An arginine sits in a loop just beyond a strand of the target, a DUF3168 domain-containing protein, offering both a positive charge and a long stem to lean against. A nanobody (VHH) meets it there and spreads across the neighbouring strands. Every structure and outcome here is computed, and none has been checked by experiment.

Target sequence: MLLSEVREYLKTKIECPQWYIGKIDATKEQCIGIYSIRGPRNHIALGGLENTSYSTKAISILVHWGKNANIAEQKAQEVFNVLFGQDAVIGGKRVIDFKMITTEPIGVGTDKNNIYEYVIEVNIIHER

Starting nanobody: EVQLVESGGGLVQAGGSLRLSCVASGITYPLKYMAWYRQPPGNERDWVATILGDRTDYADSVKGRFTVSRDNAKNTLYLQMNSLEPEDTATYYCWDQFEDIWGQGTLVTVSS

Predicted complex (target, then binder):
């Protein structure tokens, strides 16, 4: 499953002026970046059951959303809600579960331009 | 250009403590999502600890002994390592999720 396929799915659910893969342009007031979880091991946190018929795509979503804390939190919650508990087909593959590793959007403060940012971490369990 | 530089490694006896530092330079805003990894001699890098906003998570092998923290005013990530065991001997690396960069590593040797 590609990050670009995840982006295209999210674009059908979420109004956002600019989407990024593996980076953001922090000069934008409103954008969403989609990242693989990287390193020698993709993810060690709360373990899901391994299933040989399915694969896992571990991602982080960075919501970079303006100078109003309430609007940014609401947007981050909107992104969380289009994943948690939803049925989906992404890149022609059925999603079995969106395993939310963060049980809510995690606020990470503002950047130097005073733009509020939130992180959502999810394991996408999908058919092979 | 963002760079990560680890320090604070060294030789310590079992049961001892060390504090590792990871200083980020060239960064334009606070550290968001950082992790510590370690690579024992001749082995793969293993995840140790993660900090994401105010949330911290630890590998089971270090839980209760290691504490990750950060000081955004200094752009520095810390790893406080207590009750060190010979199995903790490794090169320790910091990693930034969103910049996808690694530090050069700092060697920790725990003697029995």
């Amino acid at each position: 499953m590609l990050l670009s396929e995840v982006r295209e799915y999210l674009k059908t659910k979420i109004e956002c002026p600019q989407w990024y893969i593996g980076k953001i342009d922090a000069t934008k007031e409103q954008c969403i970046g989609i990242y693989s979880i990287r390193g020698p091991r993709n993810h060690i946190a709360l373990g899901g059951l391994e299933n040989t018929s399915y694969s896992t795509k571990a991602i982080s979503i960075l919501v970079h959303w303006g100078k109003n804390a309430n609007i940014a939190e609401q947007k981050a919650q909107e992104v969380f809600n289009v994943l948690f508990g939803q049925d989906a087909v992404i890149g022609g593959k059925r999603v079995i579960d969106f395993k939310m590793i963060t049980t809510e959007p995690i606020g990470v403060g503002t950047d130097k331009n005073n733009i509020y940012e939130y992180v959502i971490e999810v394991n996408i369990i999908h058919e092979r | 250009e963002v760079q990560l530089v680890e320090s604070g490694g060294g030789l310590v006896q079992a049961g001892g403590s060390l504090r590792l530092s990871c200083v980020a330079s060239g960064i334009t805003y606070p550290l968001k999502y950082m992790a510590w990894y370690r690579q024992p001699p001749g082995n793969e890098r293993d995840w140790v600890a993660t900090i994401l906003g105010d949330r911290t998570d630890y590998a089971d092998s270090v839980k209760g002994r290691f504490t990750v923290s950060r000081d955004n005013a200094k752009n520095t990530l810390y790893l406080q390592m207590n009750s060190l065991e010979p199995e903790d001997t490794a090169t320790y690396y910091c990693w930034d999720q969103f910049e996808d960069i690694w530090g050069q590593g700092t060697l920790v040797t725990v003697s029995s």

Residues are numbered sequentially along each chain, not by an antibody scheme. Mutations are always in the nanobody, and each candidate is compared with the parent sequence, the best design so far.

## Candidate 1: position 55

The mutation is arginine 55 to lysine, in CDR2, where the arginine hydrogen bonds to the backbone of target Ile101. The candidate ranks far lower, with no reliable binding pose. This parent may depend on a bond that the shorter lysine makes less readily.

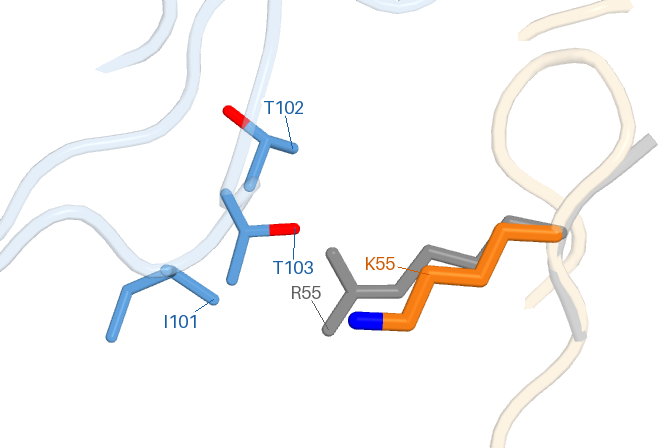
Arginine 55 to lysine, overlaid on the parent pose near target Ile101 and Thr102, with the old side chain gray, the new orange and the target blue. Each close-up shows one of several predicted models, with close polar atoms joined by dashes; the text follows the consensus of the predictions, so the two can differ.

## Candidate 2: position 33

In CDR1, tyrosine 33 to asparagine replaces a ring that rests on target Val119 and Glu121 and hydrogen bonds to the latter. Predicted binding is much weaker, and no pose is convincing. The parent probably needs the ring's packing in its present surroundings.

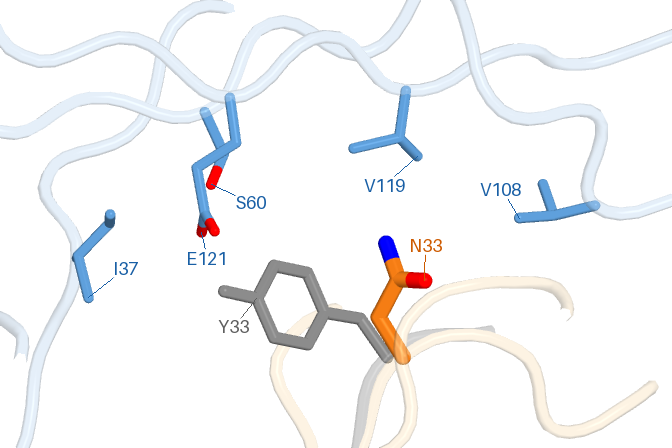
Tyrosine 33 to asparagine, overlaid near target Val119 and Glu121.

## Candidate 3: positions 30, 32 and 33

This candidate combines proline 30 to serine, lysine 32 to tyrosine and tyrosine 33 to isoleucine. On the target, the proline grazes Thr110 and Asp111, the lysine lies against Val108 and forms a salt bridge with Glu117, and the tyrosine holds Val119 and Glu121.

It ranks far lower and has no dependable pose. Losing both polar links to the glutamates may matter, but the mutations cannot be separated.

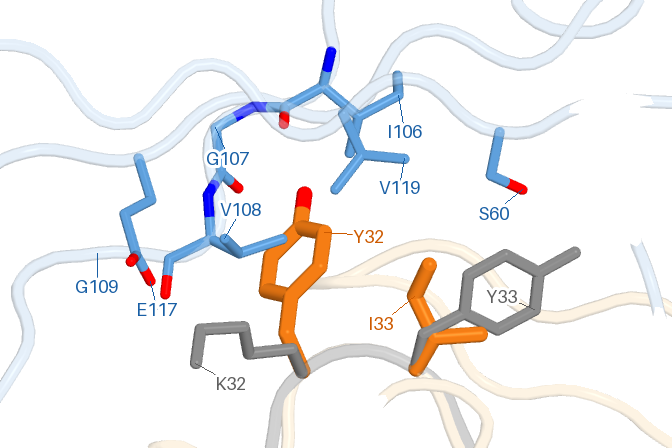
Lysine 32 to tyrosine and tyrosine 33 to isoleucine, overlaid near target Val108, Glu117 and Val119.

## Candidate 4: position 52

Leucine 52 to phenylalanine changes a CDR2 residue nestled against target Ile106 and Val119. Predicted binding falls sharply, leaving the pose uncertain. A broad, rigid ring may fit poorly between these branched hydrophobic side chains.

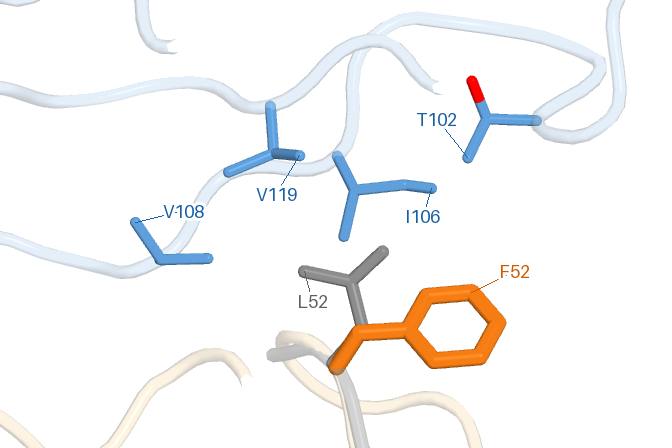
Leucine 52 to phenylalanine, overlaid near target Ile106 and Val119.

## Candidate 5: position 100

Aspartate 100 to glutamate lengthens the CDR3 acid that pairs with target Arg38, the loop arginine. The result ranks far lower, with no trustworthy placement. The charge is unchanged, so the salt bridge may require a particular reach.

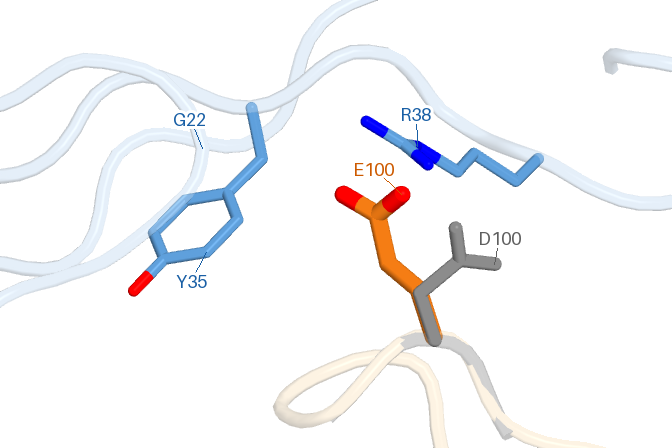
Aspartate 100 to glutamate, overlaid near target Arg38.

## Candidate 6: positions 32, 52 and 97

Here the mutations are lysine 32 to proline, leucine 52 to arginine and glutamine 97 to arginine. The lysine contacts target Val108 and Glu117, the leucine covers Ile106 and Val119, and the glutamine hydrogen bonds to the backbone of Ser36.

Predicted binding is far weaker, and the complex is poorly defined. Removing a salt bridge or putting charge on a hydrophobic patch could each contribute.

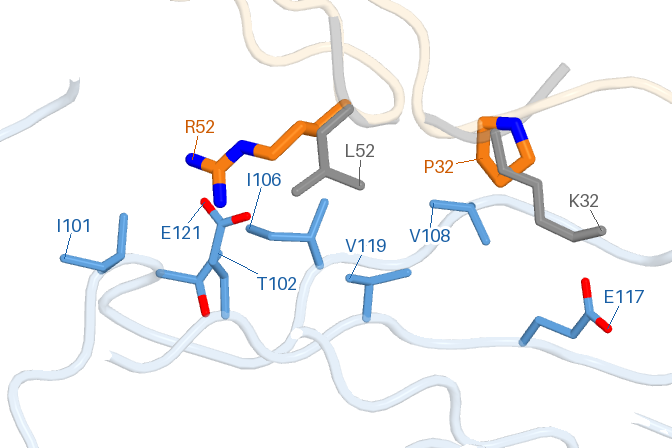
Lysine 32 to proline and leucine 52 to arginine, overlaid near target Ile106, Val108 and Glu117.

## Candidate 7: position 95

Tryptophan 95 to serine alters the CDR3 ring stacked against target Arg38. This candidate ranks far lower, without a credible pose. Arginine often lies well against an aromatic face, which serine cannot supply.

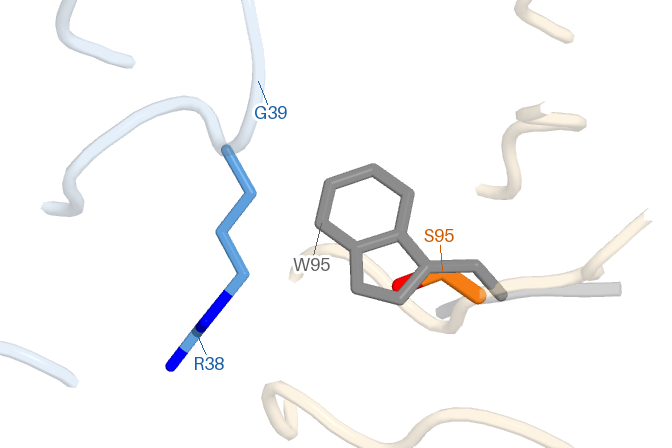
Tryptophan 95 to serine near target Arg38 and Gly39.

## Candidate 8: position 95 again

Tryptophan 95 to phenylalanine offers target Arg38 a smaller ring to rest on. Predicted binding is much weaker, and the pose is again unresolved. Being aromatic is apparently not enough, and tryptophan's larger surface may be what counts.

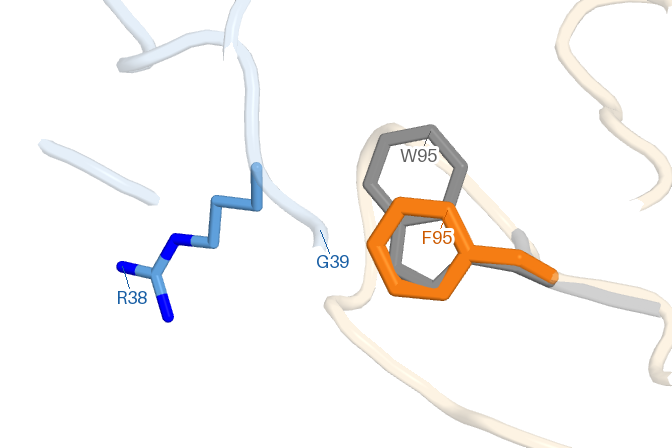
Tryptophan 95 to phenylalanine, overlaid near target Arg38 and Gly39.

## Candidate 9: positions 29, 30 and 98

Tyrosine 29 to arginine comes with proline 30 to leucine and phenylalanine 98 to methionine. The tyrosine has no lasting contact, the proline brushes target Thr110 and Asp111, and the phenylalanine sits against Tyr35, Leu62 and Val119.

The candidate ranks about level, so the starting design remains the parent sequence. Arg29 takes over the salt bridge to target Glu117 from Lys32, which now hydrogen bonds to the backbone of Val108. Leu30 makes no consistent contact and Met98 keeps only Leu62, while nanobody Tyr37 and Trp95 add packing on target Arg38 and Ile37, respectively. Gains and losses may cancel.

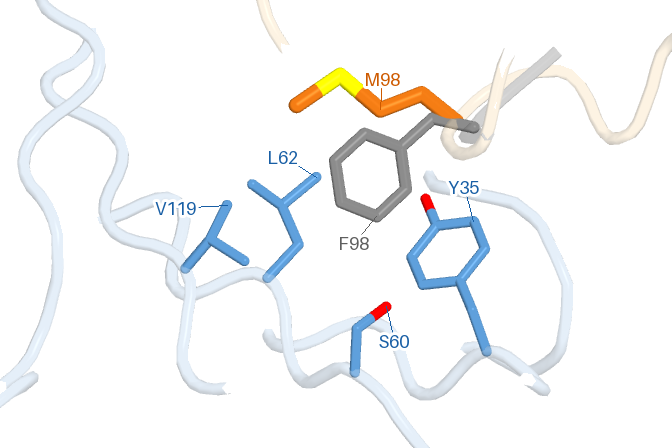
Phenylalanine 98 to methionine near target Tyr35, Leu62 and Val119.

## Candidate 10: positions 29, 33 and 52

This set is tyrosine 29 to aspartate, tyrosine 33 to asparagine and leucine 52 to isoleucine. Tyr29 has no regular partner, Tyr33 contacts target Val119 and Glu121, and Leu52 touches Ile106 and Val119.

Predicted binding is stronger, and all three mutations enter the parent sequence. Asp29 hydrogen bonds to the backbone of target Lys112 and packs against Asp111 despite their like charges. Asn33 keeps the bond to Glu121, Ile52 adds packing on that glutamate, and Trp95 reaches target Ile37. Asn33 alone ranked far lower, so its companions probably make up for the missing ring.

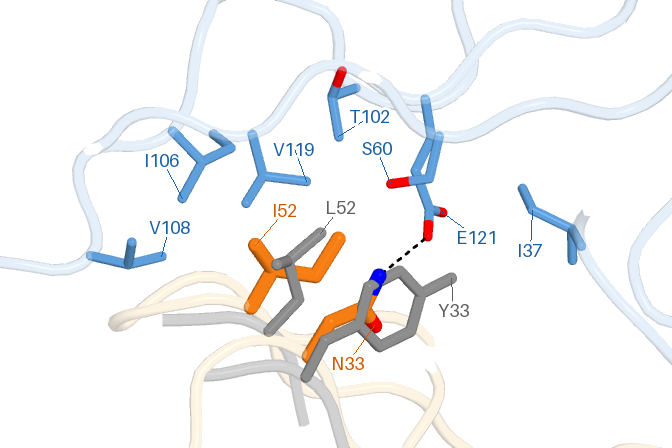
Leucine 52 to isoleucine and tyrosine 33 to asparagine near target Ile106, Val119 and Glu121.

## Candidate 11: position 97

Glutamine 97 to asparagine shortens the side chain bonded to the backbone of target Ser36. It ranks lower. The bond survives and Asp29 gains packing on target Lys112, so the contacts do not explain the drop.

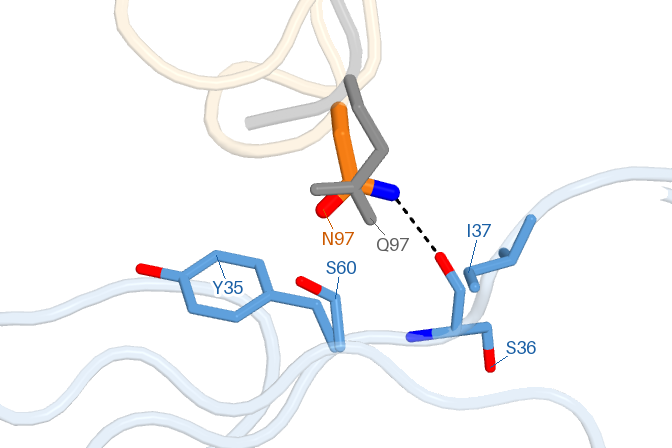
Glutamine 97 to asparagine near target Ser36 and Ser60.

## Candidate 12: position 53

Glycine 53 to leucine adds a side chain where CDR2 skims target Ile106, Gly107 and Val108. Predicted binding weakens greatly, and no pose stands out. There may be too little room, or the loop may need glycine's flexibility.

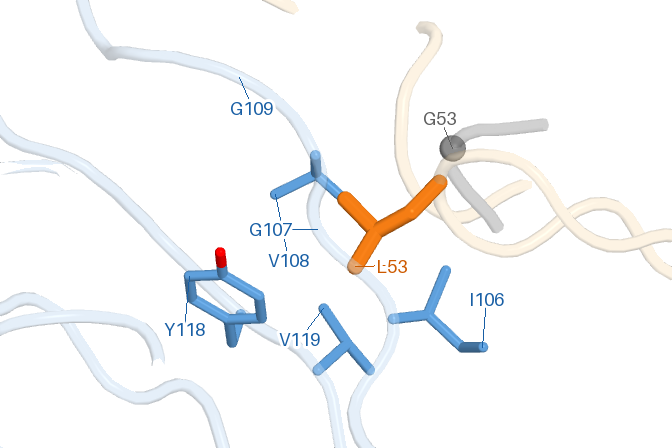
Glycine 53 to leucine, overlaid near target Ile106, Gly107 and Val108.

## Candidate 13: position 55 again

Arginine 55 to lysine returns in the current parent, where the arginine bonds to the backbone of target Ile101 and lies against Thr102 and Ile106. This time it ranks higher and is carried forward.

Lys55 keeps only Ile106, but nanobody Trp47 now meets target His43, and Gln97 meets Ser60. The three mutations already adopted may let the nanobody settle differently, making the arginine's bond dispensable.

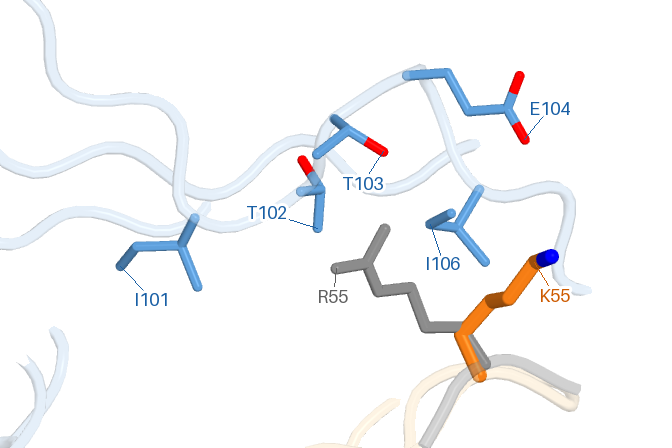
Arginine 55 to lysine near target Ile101, Thr102 and Ile106.

## Candidate 14: position 52 again

Isoleucine 52 to alanine trims the side chain covering target Ile106, Val119 and Glu121. The candidate ranks far lower, with no reliable pose. Alanine probably leaves a gap, and given the phenylalanine result, a medium aliphatic side chain seems to fit best.

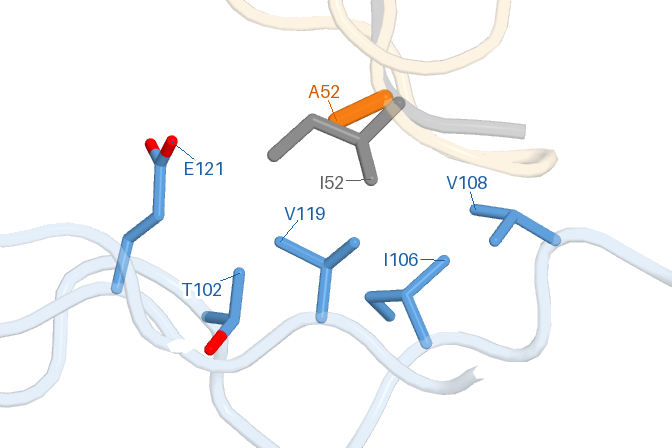
Isoleucine 52 to alanine, overlaid near target Ile106, Val119 and Glu121.

## Candidate 15: position 29

Aspartate 29 to tyrosine restores the original residue in place of one that packs against target Asp111 and Lys112 and bonds to the latter's backbone. Predicted binding is far weaker, and the pose becomes uncertain. This parent evidently relies on Asp29, perhaps because its hold on the loop outweighs the nearby like charge.

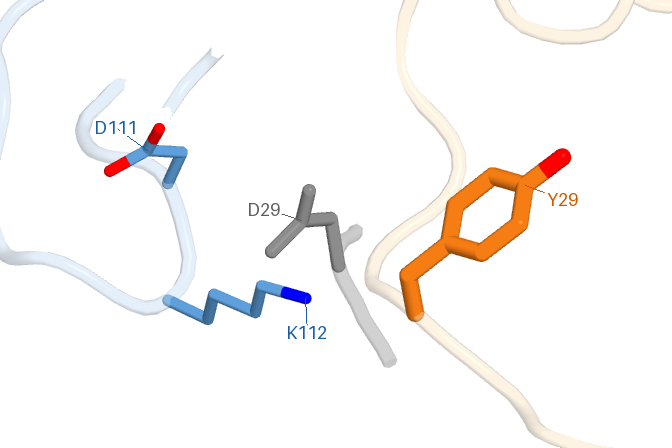
Aspartate 29 to tyrosine, overlaid near target Asp111 and Lys112.

## Candidate 16: position 58

Tyrosine 58 to valine changes a CDR2 residue that only brushes target His43. The candidate ranks higher and becomes the parent sequence. Val58 has no persistent target contact, so any benefit is probably indirect.

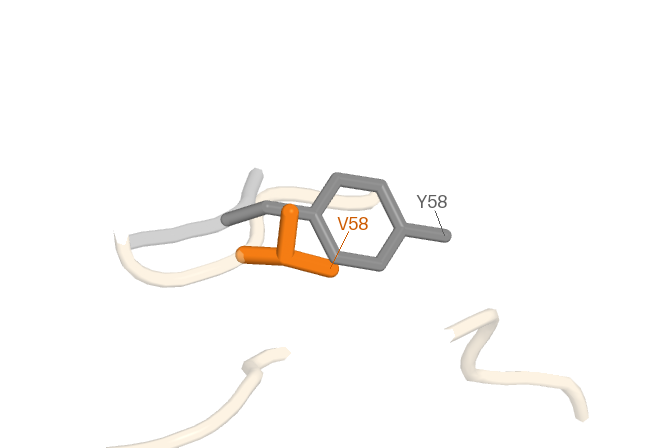
Tyrosine 58 to valine, with no target residue close enough to draw.

## What the target wants

The best design carries Asp29, Asn33, Ile52, Lys55 and Val58. It ranks far higher than the start and has a confidently predicted interface.

Final nanobody: EVQLVESGGGLVQAGGSLRLSCVASGITDPLKNMAWYRQPPGNERDWVATIIGDKTDVADSVKGRFTVSRDNAKNTLYLQMNSLEPEDTATYYCWDQFEDIWGQGTLVTVSS

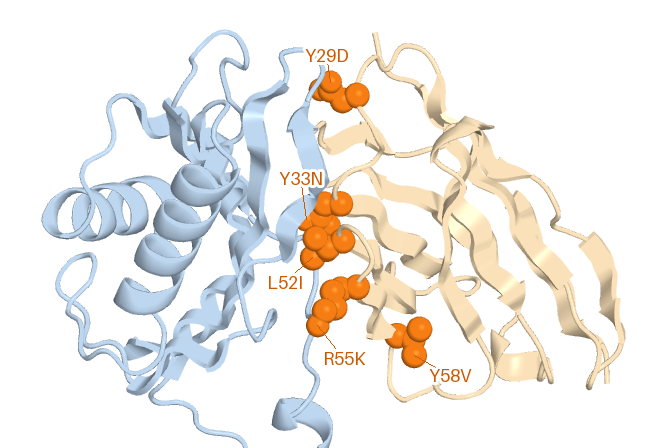
The final complex, with the target pale blue, the nanobody pale orange and the mutated side chains as orange spheres.

The predictions favor surrounding target Arg38 with a short acid, Asp100, and a large aromatic, Trp95, supported by framework Tyr37 and Trp102. Nearby, nanobody Trp47 and Thr50 engage target Arg41. Across the strands, they favor a medium aliphatic residue at 52 on Ile106 and Val119, glycine at 53, and glutamine at 97 for the Ser36 backbone. Phe98 covers target Tyr35, Leu62 and Val119, though methionine is tolerated alongside other mutations.

At the polar positions, Asp29 holds the target's Lys112 backbone, Lys32 pairs with Glu117, and Asn33 bonds to Ser60 and Glu121. Asn33 and Lys55 are favored only in context, since each ranks far lower alone in the starting design. The changes to avoid are shrinking nanobody position 95, lengthening 100, shortening 97, adding bulk at 53, putting a ring or a tiny side chain at 52, and returning 29 to tyrosine.